# Edits to a nanobody directed at an Actinosynnema carrier domain-containing protein

Target, a carrier domain-containing protein from Actinosynnema: MTIQKITEDAAAERVALVWERALKVSPVAHDADFLSLGGNSLLLLSIITEVEDVFDVELDVDEVVEDLTVAGMARVVARTAG

Starting nanobody, numbered sequentially along the chain: QVQLQESGGGLVQAGGSLRLSCTASGRTDSILLMGWFRQAPGKDREFVAAIFAYANFKDNAGSVKGRFTISRDNAKNTVYLQMNSLKPEDTAVYYCAAFTRDKRGSGALKRYWGQGTQVTVSS

Structure prediction before any mutation:
Amino acid sequence: MTIQKITEDAAAERVALVWERALKVSPVAHDADFLSLGGNSLLLLSIITEVEDVFDVELDVDEVVEDLTVAGMARVVARTAG
Amino acid sequence: QVQLQESGGGLVQAGGSLRLSCTASGRTDSILLMGWFRQAPGKDREFVAAIFAYANFKDNAGSVKGRFTISRDNAKNTVYLQMNSLKPEDTAVYYCAAFTRDKRGSGALKRYWGQGTQVTVSS
């Protein structure tokens, strides 16, 4: 139970690393806007699939695009894994 | 397995318009993103536009911003590229692409290409 459930905060730290690698920026603040960091559709696809691999989940992309920040993506990760 | 069929290419004068279509078949429910790339003779294939299949997110390359619009019709498993104000520099083979999750859980993307459709813009 607890070992399989991940908090938003714990997910956000790992999600941030994925964003940093894809966007070639470091550090990435958890509330920084994806588009402002130079994001585009191909980068978003790459980030989503890498995050899915890291957390072994399948994300609802419609939910992801509602809040394109590390924190927003981490929230979808935590909700999907829970 | 995803199969892609482009249509709508042809010869058009500068300033004209064309609409490309790409219809996906096979395991279309696995598609995350569809888009268009183009390749002029002697050049590398370059990104033109893409749209997510099940989310409200799309974009274009800067070189076509304001002139090309990508859209989708999920009921028909089809994406469209509306190309307006065409220039001779837009002459290329246009390829539809689809991107799916890798089913082996690797996080890698599986990429599928259409056969391409020629667009020729004469001055």

All structures and binding outcomes here are computed predictions, not measurements.

## Serine in place of Phe52

The predicted consequence of serine in place of the binder's Phe52 is greatly weakened binding. This CDR2 ring rests against target Ser41, Leu44, Leu45 and Val61, and the variant cannot be placed reliably. A small, polar serine probably leaves this largely hydrophobic patch uncovered.

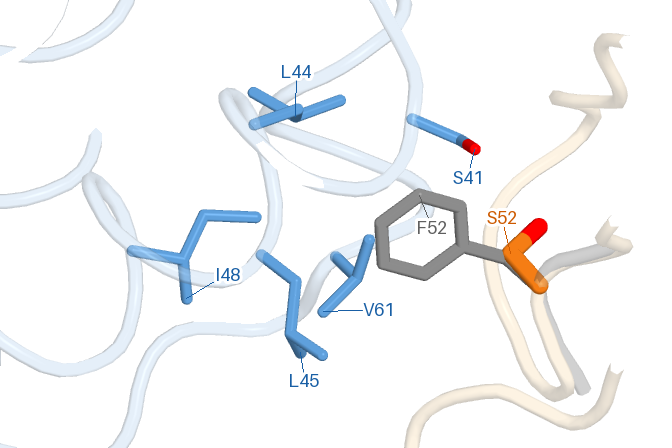
Serine (orange) in place of Phe52 (gray), overlaid on the earlier pose, with target Ser41, Leu44, Leu45 and Val61 (blue). Each close-up shows one of several predicted models, with close polar atoms joined by dashes; the text follows the consensus of the predictions, so the two can differ.

## Edits at Ala50, Tyr54, Asp59 and Ser106

The sequence containing histidine in place of Ala50, asparagine in place of Tyr54, methionine in place of Asp59 and lysine in place of Ser106 is predicted to bind far more loosely. His50 hydrogen-bonds to target Ser41 and Lys106 pairs with target Asp56, but Met59 loses the aspartate's hydrogen bonds to target Ser41. That loss may contribute, as may lost packing against target Leu42 and Val65.

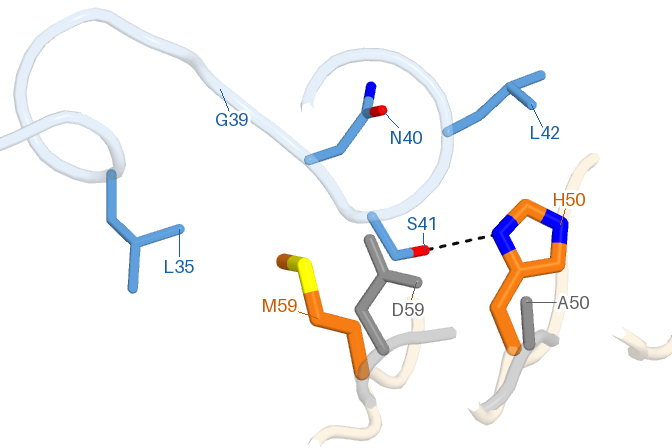
Methionine in place of Asp59 and histidine in place of Ala50, with target Leu35, Asn40 and Ser41.

## Histidine in place of Asp59

Histidine in place of Asp59 appears strongly unfavorable to modelled binding. The CDR2 aspartate hydrogen-bonds to both the backbone and side chain of target Ser41, whereas the variant has no dependable placement. A bulkier ring probably cannot reproduce the carboxylate's geometry.

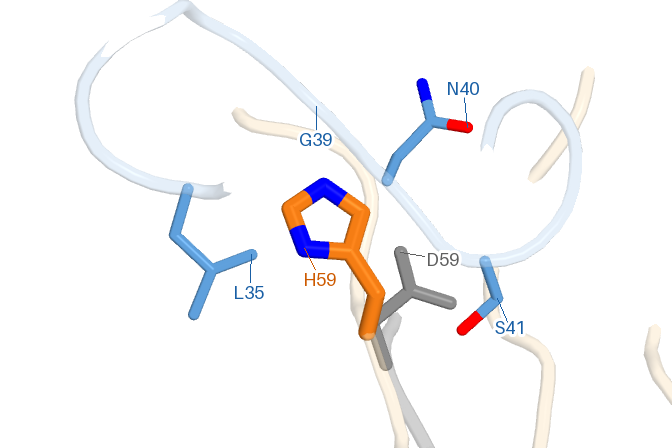
Histidine in place of Asp59, with target Asn40 and Ser41.

## Arginine in place of Ser30

With arginine in place of Ser30, the variant outperforms the starting design in predicted binding. Ser30, in CDR1, makes no lasting contact, while the long, positive arginine reaches target Glu58. The resulting salt bridge plausibly explains the gain, and the edit enters the working design.

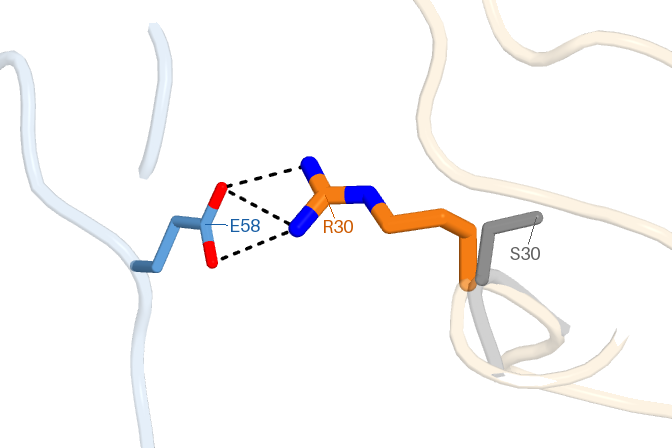
Arginine in place of Ser30, with target Glu58.

## Isoleucine in place of Ser106

Isoleucine in place of Ser106 gives a binder expected to be on par with the working design. The CDR3 serine has no stable contact, and isoleucine leans against target Asp53. A hydrocarbon touching one acidic residue seemingly adds little, and serine stays.

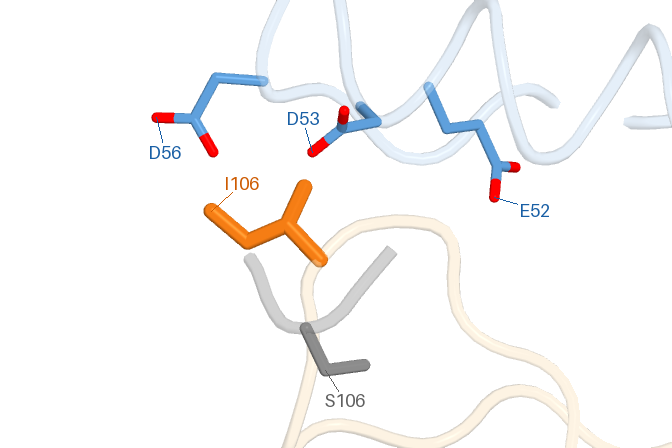
Isoleucine in place of Ser106, with target Glu52, Asp53 and Asp56.

## Leucine in place of Arg104

The computed consequence of leucine in place of Arg104 is essentially preserved binding. Salt bridges from CDR3 to target Asp56 and Glu58 disappear, while binder Leu33 and Lys103 gain contacts with target Ser41 and Thr49, respectively. The bridges may be worth little, as is common where water competes for charges. The edit is not kept.

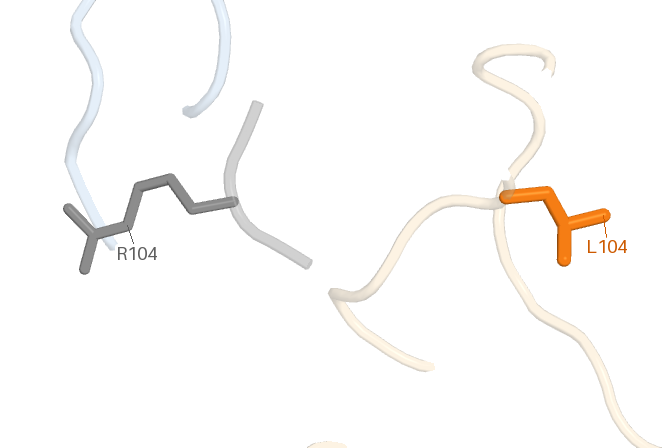
Leucine in place of Arg104, with the earlier binder overlaid on the new pose.

## Lysine in place of Arg101

The sequence containing lysine in place of Arg101 is predicted to bind more loosely. This CDR3 arginine bridges target Glu52 and Glu58 and hydrogen-bonds to the backbone of target Leu59. Lysine pairs with target Glu52 and Asp53 instead, losing the backbone bond, and binder Arg30 loses its bridge too. Charge alone seems insufficient without arginine's broad array of hydrogen-bond donors.

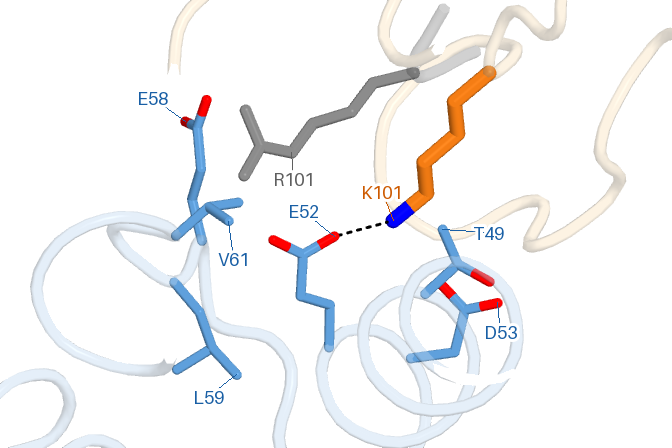
Lysine in place of Arg101, with target Glu52, Asp53, Glu58 and Leu59.

## Edits at Ala50, Phe52, Ala55 and Leu109

Glutamine in place of Ala50, tyrosine in place of Phe52, histidine in place of Ala55 and asparagine in place of Leu109 together seem highly unfavorable to predicted binding. The last three positions previously covered target residues including Leu45, Val61 and Val65. Added polarity probably suits that surface poorly, but no reliable complex emerges to show how.

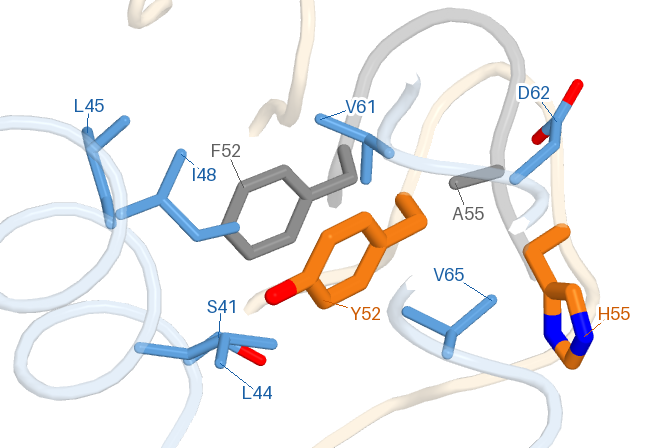
Tyrosine in place of Phe52 and histidine in place of Ala55, with target Leu44, Leu45, Val61 and Val65.

## Valine in place of Tyr54

With valine in place of Tyr54, the variant underperforms the working design in predicted binding. Both side chains only graze target Asp62 from CDR2, so the contacts do not explain the decline.

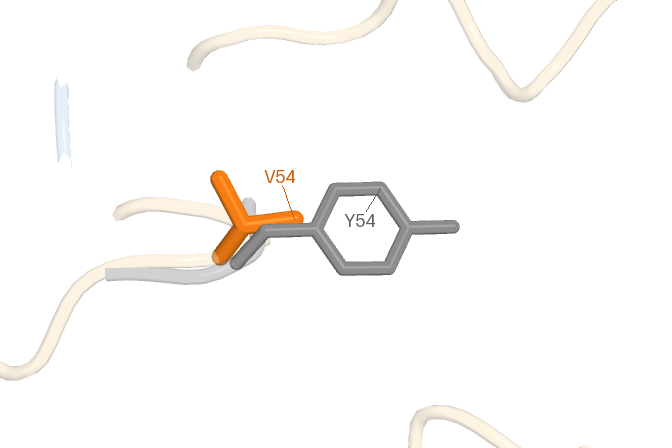
Valine in place of Tyr54.

## Edits at Asp59, Arg101, Arg104 and Leu109

Arginine in place of Asp59, asparagine in place of Arg101, glutamate in place of Arg104 and aspartate in place of Leu109 give much looser expected binding. The variant's placement is uncertain. The edits remove side chains that bond to target Ser41, Glu52 and Glu58 and cover target Leu45, and the acidic target surface may repel the new CDR3 carboxylates.

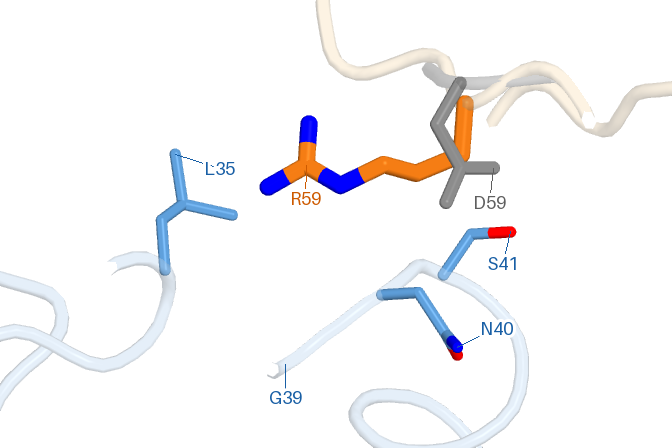
Arginine in place of Asp59, overlaid on the earlier pose, with target Asn40 and Ser41.

## Glycine in place of Arg104

Glycine in place of Arg104 results in roughly preserved predicted binding. The bridges to target Asp56 and Glu58 vanish again, now without gains elsewhere, which suggests that they are dispensable. The working design is unchanged.

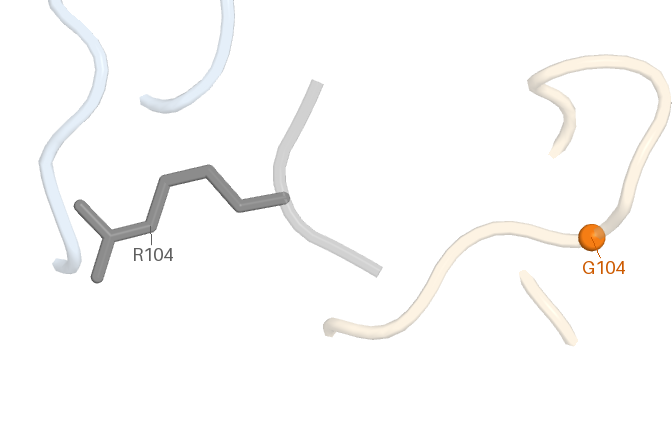
Glycine in place of Arg104, with the earlier binder overlaid on the new pose.

## Edits at Leu33, Phe52, Asp59 and Gly105

The sequence containing methionine in place of Leu33, tryptophan in place of Phe52, glutamate in place of Asp59 and glutamate in place of Gly105 is modelled as binding far more loosely. Glu59 keeps the hydrogen bonds to target Ser41, which Met33 and Trp52 also touch, while Glu105 finds no steady partner. Binder Phe47, Ala55 and Phe57 lose contacts, so larger side chains may crowd this region, though no single edit can be blamed.

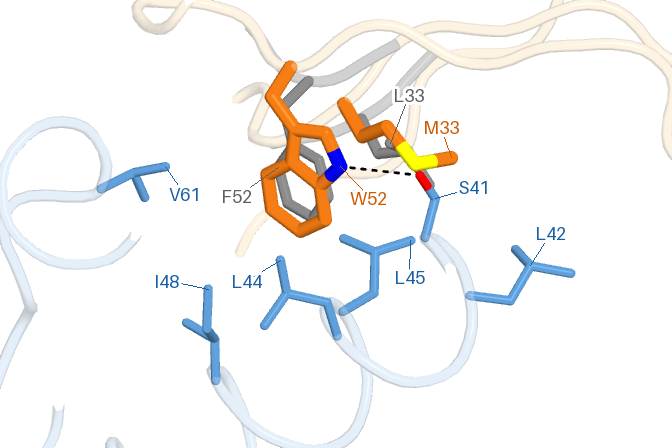
Tryptophan in place of Phe52 and methionine in place of Leu33, with target Ser41, Leu45 and Ile48.

## Tyrosine in place of Arg104

Tyrosine in place of Arg104 seems inconsequential for predicted binding and is not adopted. The ring makes no persistent contact to replace the bridges to target Asp56 and Glu58, again suggesting a tolerant position.

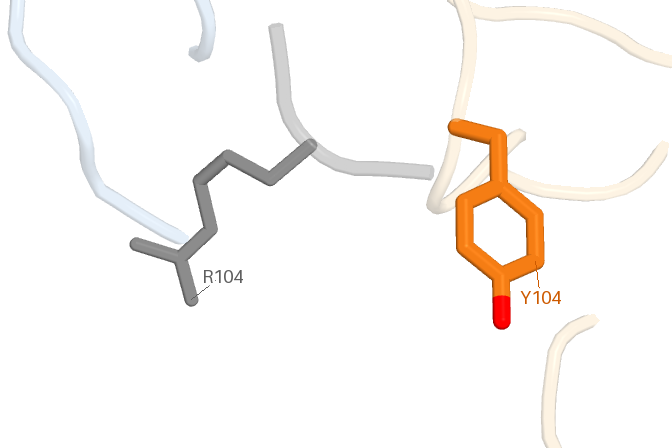
Tyrosine in place of Arg104, with the earlier binder overlaid on the new pose.

## Tryptophan in place of Phe52

Tryptophan in place of Phe52, now alone, falls short of the working design in computed binding. It keeps the phenylalanine's partners, reaches target Ile48 and hydrogen-bonds to target Ser41, which gains contact with binder Leu33 but loses binder Phe57. The larger ring may fit less comfortably despite touching more.

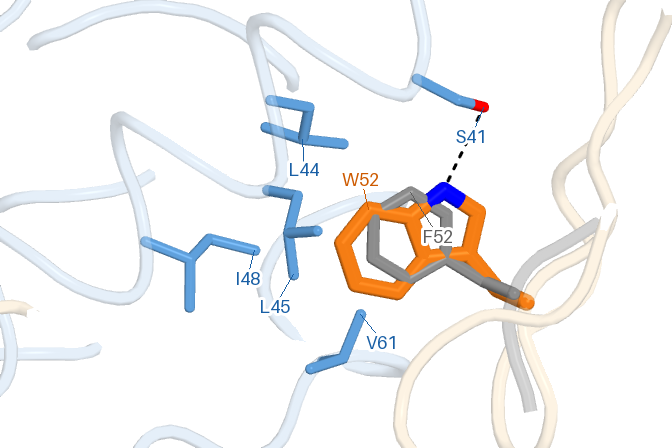
Tryptophan in place of Phe52, with target Ser41, Leu44, Leu45, Ile48 and Val61.

## Edits at Ile31, Asn56, Phe99 and Ser106

Threonine in place of Ile31, aspartate in place of Asn56, tyrosine in place of Phe99 and isoleucine in place of Ser106 give a binder expected to be tighter than the working design. All four are carried forward.

In CDR3, Tyr99 touches target Leu42 as well as Leu45, and Ile106 lies along target Glu52, Asp56, Val57 and Glu58. Binder position 31 still has no steady contact, and binder position 56 still only brushes target Asp62 and Val65. Broader CDR3 packing is a plausible cause, but Ile106 alone made little difference, so the credit belongs to the set.

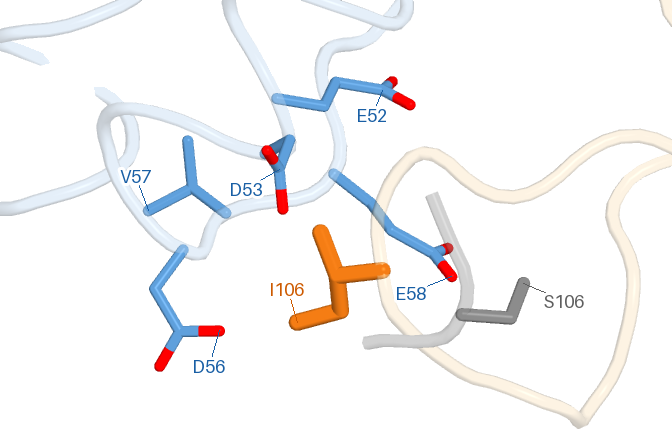
Isoleucine in place of Ser106, with the earlier binder overlaid on the new pose, beside target Glu52, Asp56, Val57 and Glu58.

## Leucine in place of Phe52

The modelled consequence of leucine in place of Phe52 is weakened binding. Leucine merely skims target Leu44, Val61 and Val65, giving up the ring's packing against target Ser41 and Leu45. Although hydrophobic, it appears too small to fill this site.

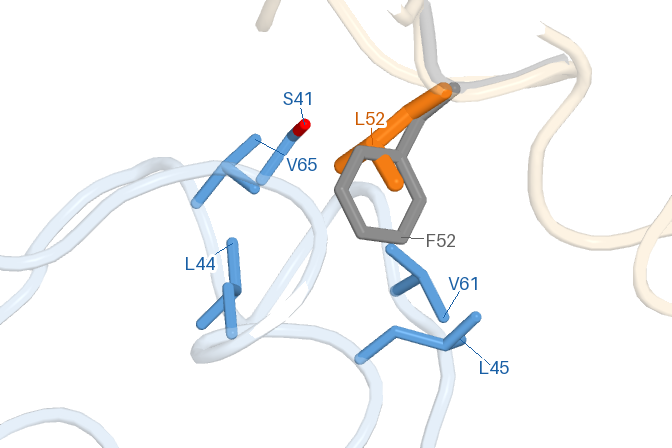
Leucine in place of Phe52, with target Leu44, Leu45, Val61 and Val65.

## Edits at Ala55, Asp59, Tyr99 and Arg101

The sequence containing valine in place of Ala55, threonine in place of Asp59, leucine in place of Tyr99 and lysine in place of Arg101 is predicted to bind much more loosely. Val55 and Leu99 retain their hydrophobic partners, and Thr59 still hydrogen-bonds to target Ser41. However, Lys101 holds only target Glu52, binder Arg30 loses its bridge, and binder Phe57 leaves target Phe34 and Asn40. Lysine, unfavorable alone earlier, probably accounts for part of the drop.

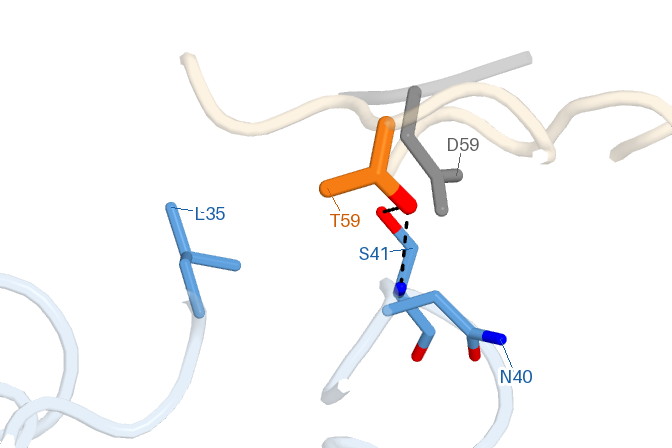
Threonine in place of Asp59, with target Leu35, Asn40 and Ser41.

## Edits at Phe52, Tyr54, Arg101 and Gly107

Isoleucine in place of Phe52, aspartate in place of Tyr54, alanine in place of Arg101 and serine in place of Gly107 appear very unfavorable to computed binding. No trustworthy pose results. Losing both the ring on target Leu44 and Leu45 and the arginine between target Glu52 and Glu58 is a likely reason.

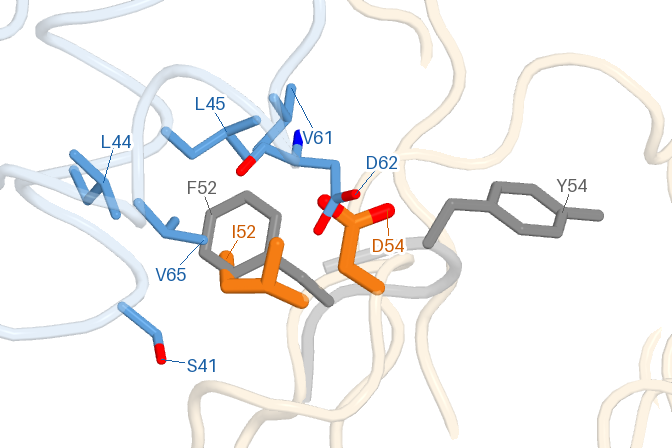
Isoleucine in place of Phe52 and aspartate in place of Tyr54, overlaid on the earlier pose, with target Leu44, Leu45, Val61 and Asp62.

## Edits at Tyr54, Phe57, Tyr99 and Arg101

With histidine in place of Tyr54, tyrosine in place of Phe57, glutamate in place of Tyr99 and asparagine in place of Arg101, the variant trails far behind the working design in predicted binding. His54 stays peripheral, Tyr57 gains target Val65 but loses target Phe34, Leu35 and Asn40, and Glu99 loses target Leu42. Asn101 has no stable partner, and binder Arg30 loses its bridge. Poorer packing and lost charge pairing probably both contribute.

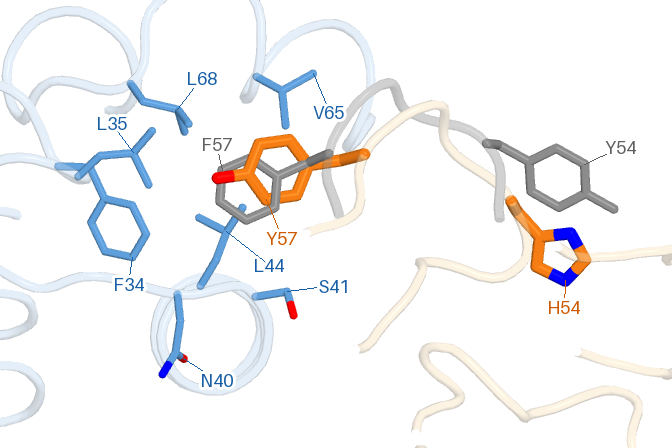
Tyrosine in place of Phe57 and histidine in place of Tyr54, with target Phe34, Leu35, Val65 and Leu68.

## The final design and the target's preferences

The best design carries arginine in place of Ser30, threonine in place of Ile31, aspartate in place of Asn56, tyrosine in place of Phe99 and isoleucine in place of Ser106. It is predicted to bind more tightly than the start, with a confidently modelled interface.

Final sequence: QVQLQESGGGLVQAGGSLRLSCTASGRTDRTLLMGWFRQAPGKDREFVAAIFAYADFKDNAGSVKGRFTISRDNAKNTVYLQMNSLKPEDTAVYYCAAYTRDKRGIGALKRYWGQGTQVTVSS

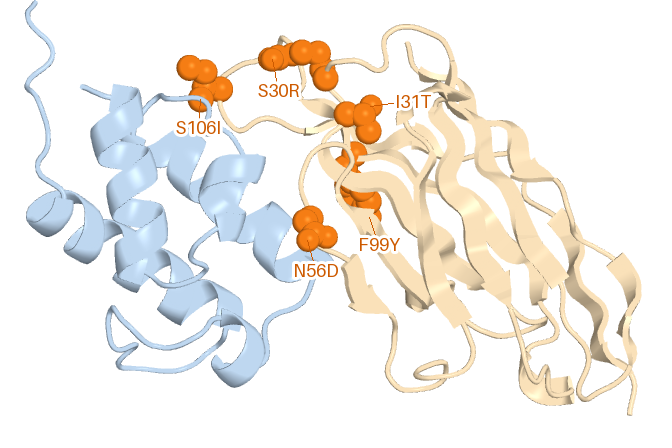
The final complex, with the target pale blue, the binder pale orange and the changed side chains as orange spheres.

The predictions favor a binder that fits the target's hydrophobic surface closely. Phenylalanine at binder position 52 covers target Leu44, Leu45 and Val61 and fares better than serine, leucine or tryptophan. Binder Phe57 extends this coverage to target Phe34, Leu35 and Leu68, while binder Leu32, Leu33, Tyr99 and Leu109 surround target Leu45, although none of these is tested alone.

Among polar contacts, the predictions favor binder Asp59 for hydrogen bonds to target Ser41, Arg101 for target Glu52, Glu58 and the Leu59 backbone, and Arg30 for target Glu58. Binder position 104 tolerates varied side chains, and Tyr99 and Ile106 show a benefit only within their set of edits. The predictions disfavor resizing the binder's Phe52 and placing histidine at 59, lysine at 101 or valine at 54. They also disfavor the combinations that add bulk around target Ser41 or put acidic side chains against target Leu45.